# Mutations at a nanobody interface with a bacterial ABC-type dipeptide transporter

A helix-borne tryptophan is the most distinctive residue of the site examined here, a largely helical surface of a bacterial ABC-type dipeptide transporter. All structures and binding effects below are computed rather than measured.

Target sequence: MALLEVKNLTVFYPSSPSPALEGVSFQLKRGEILCIVGESGSGKSTLLRAIAGLLHPDCRIEGEITFKGEKIPPQRGLEKFMGKEVGFIFQEPSAYLDPLFKVGGQIEETCKIHFPDSNCGEKTLNSLRYCGFPNPEEVYEKYPHELSGGQKQRVNIADAVVNNPSLLLADEPTSSLDVSTQKSVLELFLKLKRDGKAVLMVTHDFGVVWEIADRVLVIKDGKKVEEGSVFEIYENPRHPYTRKLVEIFKKLSLF

Starting nanobody sequence: QVQLVESGGGLVQAGGSLRLSCAASGFTSGPTIMHWYRQAPGKEREWVAAIMGLAGNTHYADSVKGRFTISRDNAKNTVYLQMNSLKPEDTAVYYCNVEIILPGGETENYWGQGTQVTVSA

In silico complex, binder last:
Amino acid sequence: MALLEVKNLTVFYPSSPSPALEGVSFQLKRGEILCIVGESGSGKSTLLRAIAGLLHPDCRIEGEITFKGEKIPPQRGLEKFMGKEVGFIFQEPSAYLDPLFKVGGQIEETCKIHFPDSNCGEKTLNSLRYCGFPNPEEVYEKYPHELSGGQKQRVNIADAVVNNPSLLLADEPTSSLDVSTQKSVLELFLKLKRDGKAVLMVTHDFGVVWEIADRVLVIKDGKKVEEGSVFEIYENPRHPYTRKLVEIFKKLSLF
Amino acid sequence: QVQLVESGGGLVQAGGSLRLSCAASGFTSGPTIMHWYRQAPGKEREWVAAIMGLAGNTHYADSVKGRFTISRDNAKNTVYLQMNSLKPEDTAVYYCNVEIILPGGETENYWGQGTQVTVSA
Repeated sequence: MALLEVKNLTVFYPSSPSPALEGVSFQLKRGEILCIVGESGSGKSTLLRAIAGLLHPDCRIEGEITFKGEKIPPQRGLEKFMGKEVGFIFQEPSAYLDPLFKVGGQIEETCKIHFPDSNCGEKTLNSLRYCGFPNPEEVYEKYPHELSGGQKQRVNIADAVVNNPSLLLADEPTSSLDVSTQKSVLELFLKLKRDGKAVLMVTHDFGVVWEIADRVLVIKDGKKVEEGSVFEIYENPRHPYTRKLVEIFKKLSLF
Repeated sequence: QVQLVESGGGLVQAGGSLRLSCAASGFTSGPTIMHWYRQAPGKEREWVAAIMGLAGNTHYADSVKGRFTISRDNAKNTVYLQMNSLKPEDTAVYYCNVEIILPGGETENYWGQGTQVTVSA
């Protein structure tokens, strides 16, 4: 049974008569990583933001979204689930941590907003430990500037997962990281998958797709052009656009 | 120098099991896919299974799904093929293959020597 089902999702920005997304459909199950790929301007970020409920309110959004068996008005997306059932991981880690506050307090606030009667201090430390910090009490007391870019992104993931969501939406979560740091963040997404979480990830990096994706959805000009397992996409890409993307990855991955 | 060393083949009764191993060495840490192929007498070589990526995603030919399991041990650079519920039609020489992406985007395939699997009725 699908955790997230999207049917004929179509998005219009207010200044444009042509859709930014047109008729996009897919499903996502628990314990599955689906990567949405395409070049800049393909609509992949629009798709993720529409699902998350993060688009400008003047956008017109059509189609059907079903989450955990509940039909959701597409105009609001998954807005009411954010911070609880759904976690969001943003591209730029520094953009979401307030530099004036310790990181532990910021994660704890995410917990307190939604579950004020729970032990949010303990949940925060557990989330940090889950995300690969062996001494979570020390990290709790740090400011964002005291962390590496990779550590900041793991803190952002700890914030996204502190309330034990079933679905993670990730927008280019490793694009600002160097290659060695990227691997540790990707391993964390695989840990989340093994723990039964669903991950919908937008990326332009087929190296990321190669490493962690179960399935791939290729978008060009706001439309789905191909969908398949990572193996099928790499070994037998059917659409000319998909073949071009895979070829470019193969040329660049060894430099 | 890329080297693939296969082992574990042999003679087995129908319904039995075998575990093949392929020890790999001599290639870069770039993107690779490890495959098993097989070739029965008088037939073309056919793909059996693959394992790829950090996730270790596995894929199987329809003829072996549910009976064969590909796995790997990264510490030993070794890939395995667990073959259960063997049938006489599984009789073939089994080959390990590594598919490597080289600088400049070309792909290369390296093959092991093959190991014979014979399944008697």

Numbering runs sequentially along each chain and follows no antibody scheme. Initially, binder Pro31, Ile33, Met52 and Ile101 gather around target Trp210, while CDR2 also reaches target Glu211 and Phe231. Each variant is made from, and compared with, the best design so far, called the reference.

## Thr32→Val + Leu54→Ser

In CDR1, Thr32 grazes target Trp210. In CDR2, Leu54 lies against target Lys183, Glu187, Leu190 and Glu211, hydrogen-bonding to the last through its backbone. The pair is predicted to enhance binding greatly, and both mutations enter the reference.

Val32 remains peripheral, whereas Ser54 bonds to target Glu211 through both backbone and hydroxyl. The binder shifts, bringing its Asn57 against target Leu190. A small hydrogen-bond donor plausibly suits the glutamate, although neither mutation is tested alone.

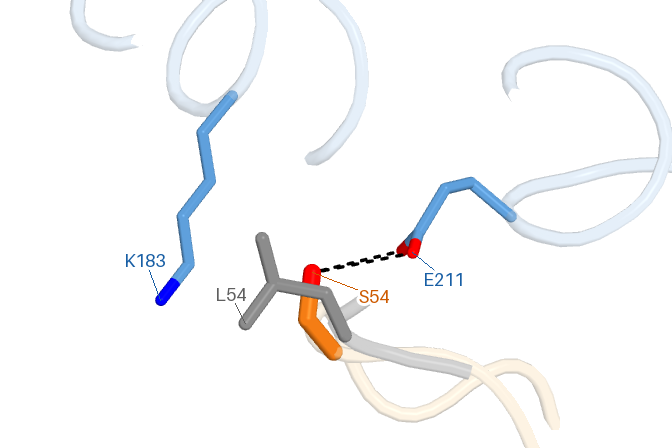
Leu54→Ser beside target Lys183 and Glu211, with the old binder overlaid on the new pose, the old side chain gray, the new orange and target residues blue. Only one of the repeated predictions is pictured each time, with dashes for its possible hydrogen bonds; the description keeps to bonds found in a majority of the models.

## Ile33→Thr

Ile33 of CDR1 rests on target Trp210 and Phe231. The modelled variant is likely a looser binder than the reference and is set aside. Threonine only skims the two rings, suggesting that this shorter, more polar residue offers too little hydrophobic surface.

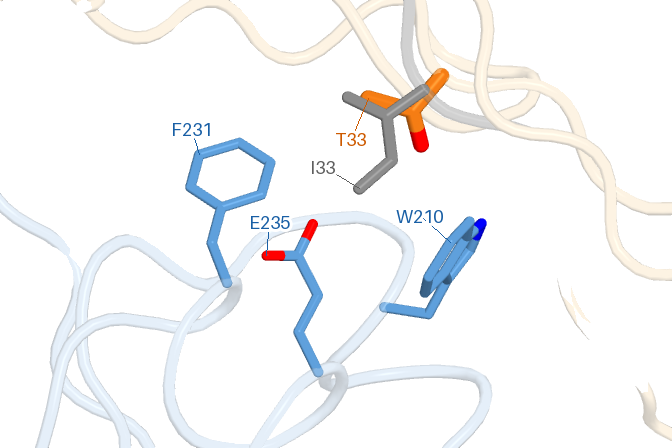
Ile33→Thr beside target Trp210, Phe231 and Glu235.

## Asn57→Asp + Ile101→Leu

Asn57 of CDR2 hydrogen-bonds to target Lys193 and the backbone of Ile212 and Ala213, while Ile101 of CDR3 contacts target Trp210 and Lys250. The double change is predicted to hurt binding severely and is dropped.

No reliable pose emerges. Aspartate lacks the amide's hydrogen-bond donor, which may matter, but this variant cannot separate the two mutations.

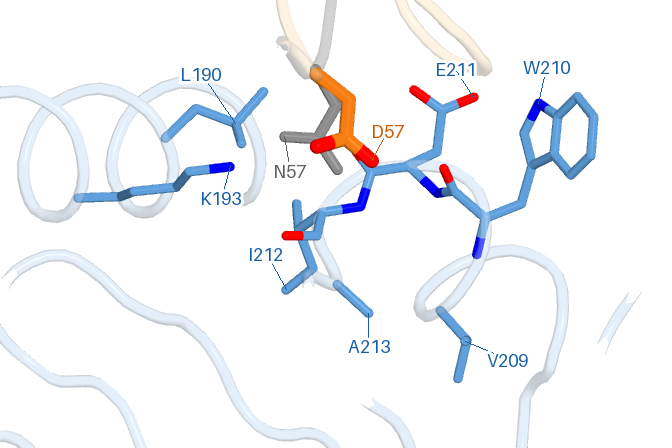
Asn57→Asp overlaid on the reference pose, near target Lys193, Ile212 and Ala213.

## Ile33→Phe

Phenylalanine replaces the binder isoleucine that spans target Trp210 and Phe231. It is a predicted setback for binding and is not retained.

The ring keeps both contacts and adds target Tyr234 and Glu235, but binder Ile101 loses target Trp210, and binder Pro31 loses target Leu254. The extra bulk may disturb its neighbours.

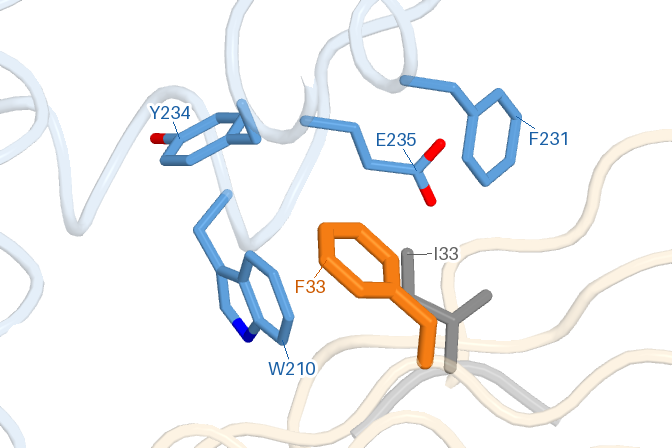
Ile33→Phe among target Trp210, Phe231, Tyr234 and Glu235.

## Ala55→Ser

Ala55 of CDR2 touches target Glu187 and bonds through its backbone to target Glu211. There is reason to expect much weaker binding with serine, so alanine stays. The variant cannot be placed with confidence; perhaps the loop has no room for an added hydroxyl.

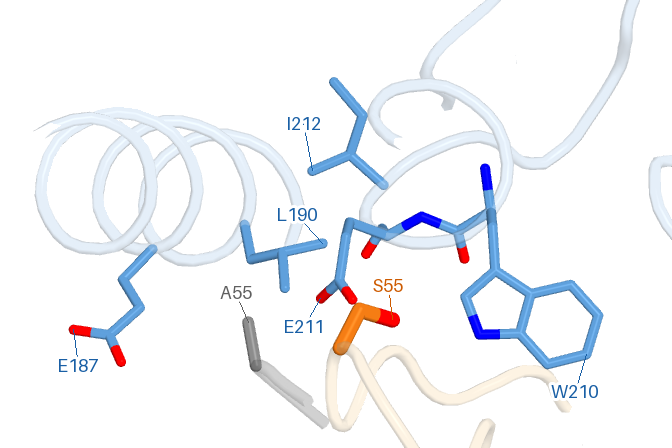
Ala55→Ser overlaid on the reference pose, near target Glu187, Leu190 and Glu211.

## Ile101→Leu

Binder Ile101, which contacts target Trp210 and Lys250, now changes alone. The prediction is a large enhancement of binding, and the variant becomes the reference.

Leucine keeps target Trp210 and exchanges Lys250 for Tyr234. Binder Leu102 gains a backbone hydrogen bond to target Lys250, and binder Pro103 meets target Lys251. Moving the side-chain branch outward probably lets CDR3 settle better. The result also implicates Asn57→Asp in the earlier double mutation.

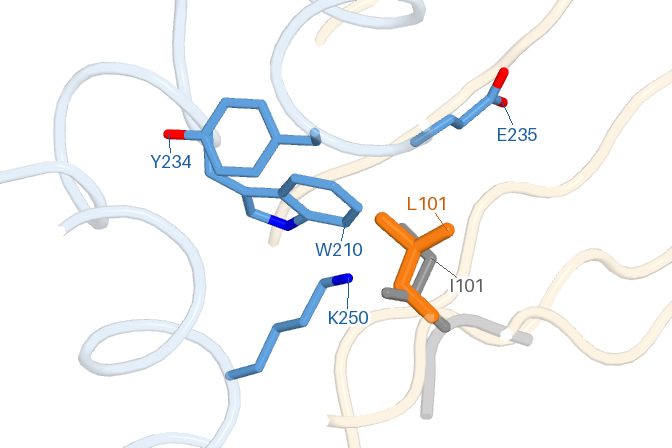
Ile101→Leu beside target Trp210, Tyr234 and Lys250.

## Ala55→His

Histidine replaces the binder alanine beside target Glu187 and Glu211. The modelled binder is likely far looser than the reference and is discarded.

His55 contacts target Lys183 and Glu187 but loses the backbone bond to Glu211, while CDR3 loses bonds to target Lys250 and Glu247. Together with the serine result, this suggests little tolerance for anything larger than a methyl group.

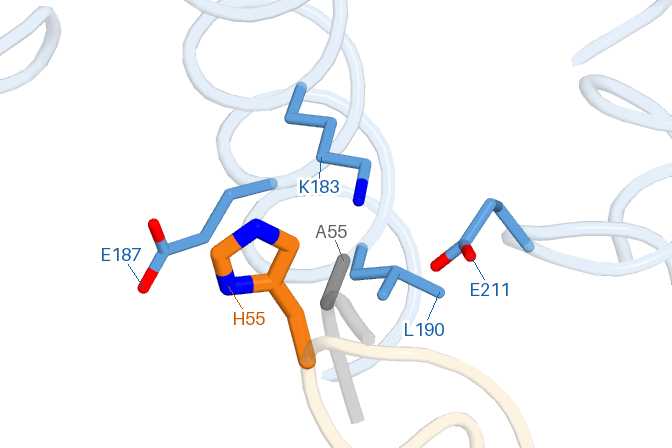
Ala55→His beside target Lys183, Glu187 and Glu211.

## Gly104→Lys + Gly105→Tyr

In CDR3, Gly104 makes a backbone hydrogen bond to target Glu247, and Gly105 brushes target Glu247 and Lys250. The change is computed to hurt binding and is not carried forward.

Lys104 preserves the bond, and Tyr105 lies on target Pro237, Arg243 and Glu247, while binder Pro103 leaves target Lys251. These contacts do not readily explain the decline.

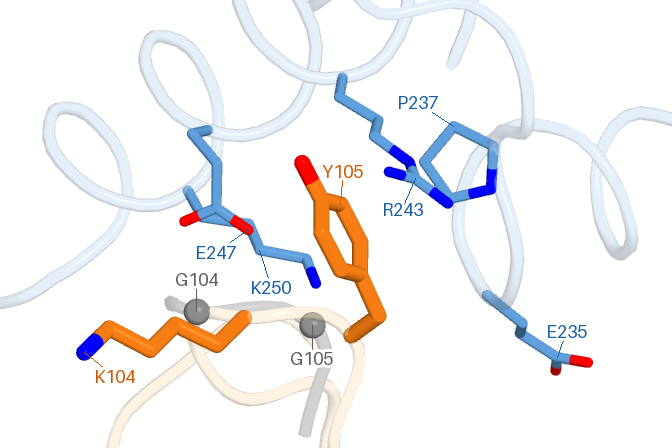
Gly104→Lys + Gly105→Tyr near target Pro237, Arg243 and Glu247.

## Gly105→Asn

Binder Gly105, in marginal contact with target Glu247 and Lys250, is mutated by itself. Introduced here, asparagine is a predicted improvement for binding and joins the reference.

Asn105 hydrogen-bonds to target Asn236 and rests on Pro237. The new polar partnership seems to outweigh the contact lost between binder Pro103 and target Lys251.

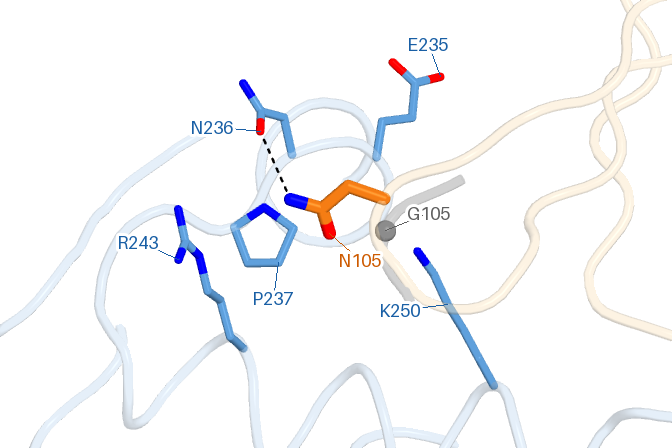
Gly105→Asn beside target Asn236 and Pro237.

## Thr28→Val + Met52→Phe

Thr28 of CDR1 scarcely reaches target Phe255, whereas Met52 of CDR2 sits against target Trp210, Val230 and Phe231. Binding is expected to be neither appreciably stronger nor weaker, and the reference stands.

Val28 has no persistent contact, and Phe52 keeps methionine's partners, so this hydrophobic patch appears to accept either side chain.

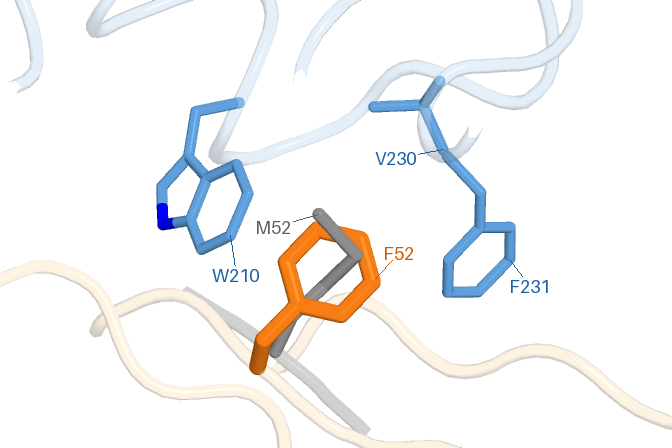
Met52→Phe against target Trp210, Val230 and Phe231.

## Asn57→Gly

Binder Asn57 now nestles against target Leu190, Glu211 and Ile212, bonding to Lys193 and the backbone of Trp210 and Ala213. Glycine is predicted to reduce binding sharply and is rejected. No dependable pose is found, plausibly because removing the side chain dismantles this network.

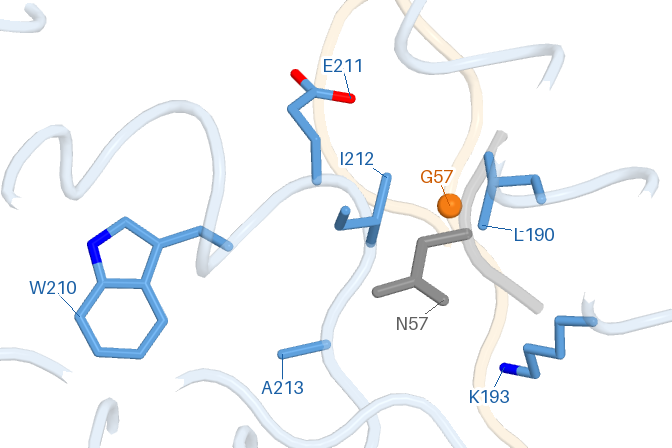
Asn57→Gly near target Leu190, Lys193, Trp210 and Ala213.

## Asn57→Gln

Glutamine lengthens by one methylene the binder amide that engages target Lys193 and the nearby backbone. The computed variant is likely much looser than the reference, so Asn57 remains.

The pose shifts, Gln57 only grazes target Ala213 and Asp214, and binder Ala55 leaves target Glu187. The network apparently depends on reach as well as chemistry.

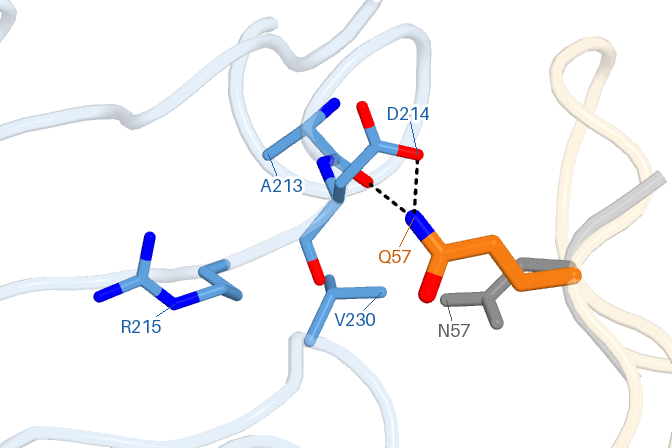
Asn57→Gln near target Ala213 and Asp214, with the old binder overlaid on the new pose.

## Ala50→Leu

Ala50 of CDR2 presents its methyl group to target Phe231. The change to leucine is predicted to hurt binding greatly and is dropped. The complex has no trustworthy model, but leucine may be too bulky to fit against the ring.

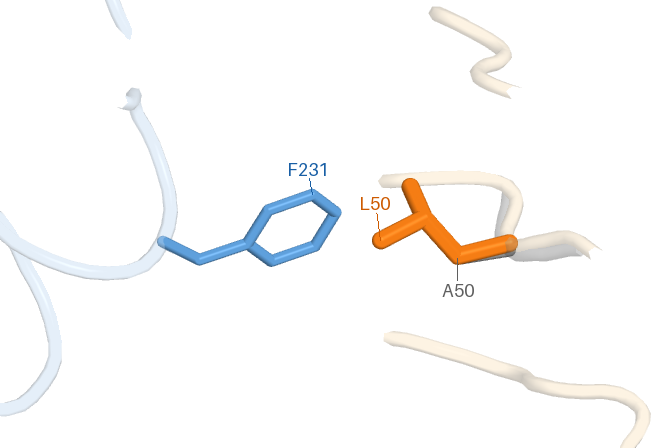
Ala50→Leu overlaid on the reference pose beside target Phe231.

## Gly53→Ser + Asn105→Gln

Gly53 of CDR2 lightly touches target Trp210 and Glu211, while binder Asn105 engages target Asn236 and Pro237. Together, the mutations are a major predicted setback, and neither is kept.

The pose is uncertain. Serine might strain CDR2, or glutamine might overreach its partner, but their effects cannot be separated.

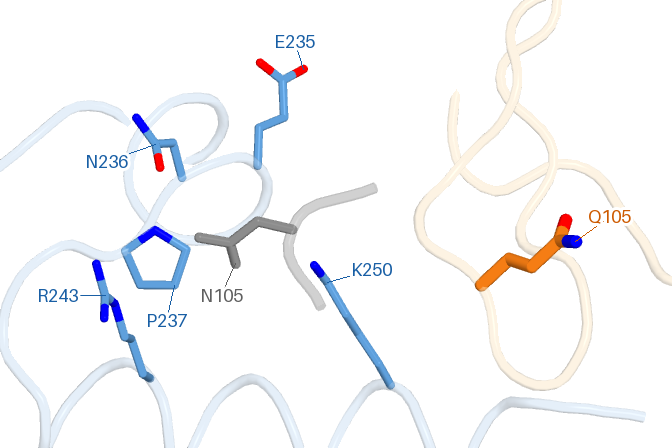
Asn105→Gln overlaid on the reference pose, near target Asn236 and Pro237.

## Ser29→Thr

Ser29 of CDR1 skims target Ser253, Leu254 and Phe255. There is reason to expect about the same binding with threonine, and the reference is unchanged. Thr29 brushes only target Leu254, consistent with a peripheral role.

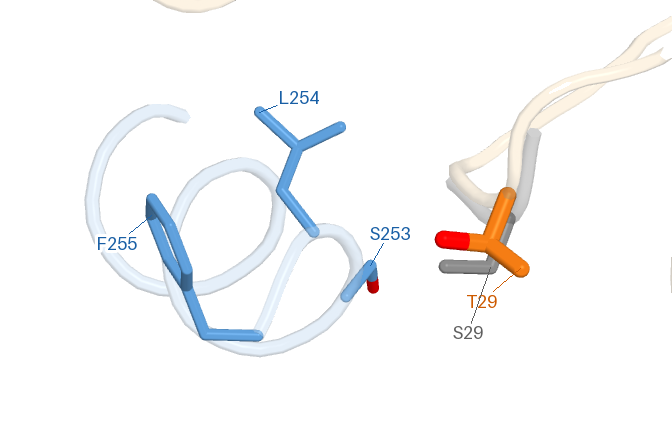
Ser29→Thr near target Ser253, Leu254 and Phe255.

## Thr32→Val + Leu54→Ser + Ile101→Leu + Gly105→Asn

The best design overall carries these four mutations. Its interface is modelled with confidence, and it is predicted to bind far better than the starting nanobody.

Final sequence: QVQLVESGGGLVQAGGSLRLSCAASGFTSGPVIMHWYRQAPGKEREWVAAIMGSAGNTHYADSVKGRFTISRDNAKNTVYLQMNSLKPEDTAVYYCNVEILLPGNETENYWGQGTQVTVSA

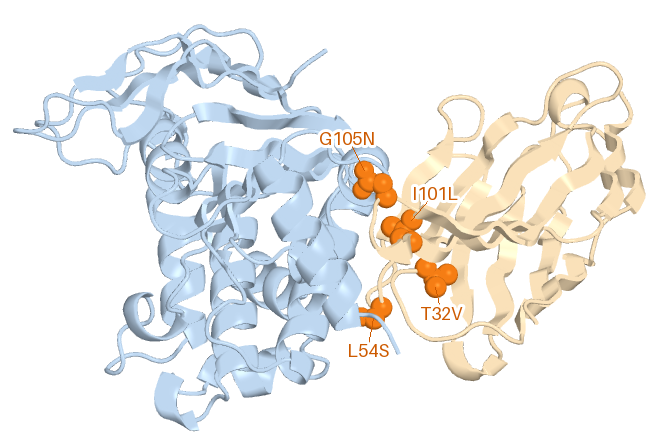
The final complex, with the target pale blue, the binder pale orange and the mutated side chains as orange spheres.

The predictions favor hydrophobic packing around target Trp210 and Phe231, supplied by binder Pro31, Ile33, Ala50, Met52 and Leu101. Shape appears to count for more than bulk: isoleucine is preferred to threonine or phenylalanine at position 33, and leucine to isoleucine at 101, although 52 seems to tolerate an aromatic ring.

Around this core, they favor short polar side chains on the binder: Asn57 for target Lys193 and the nearby backbone, Asn105 for target Asn236, and probably Ser54 for target Glu211. They weigh against enlarging binder Ala50 or Ala55, and against removing, lengthening or, most likely, charging the side chain of binder Asn57.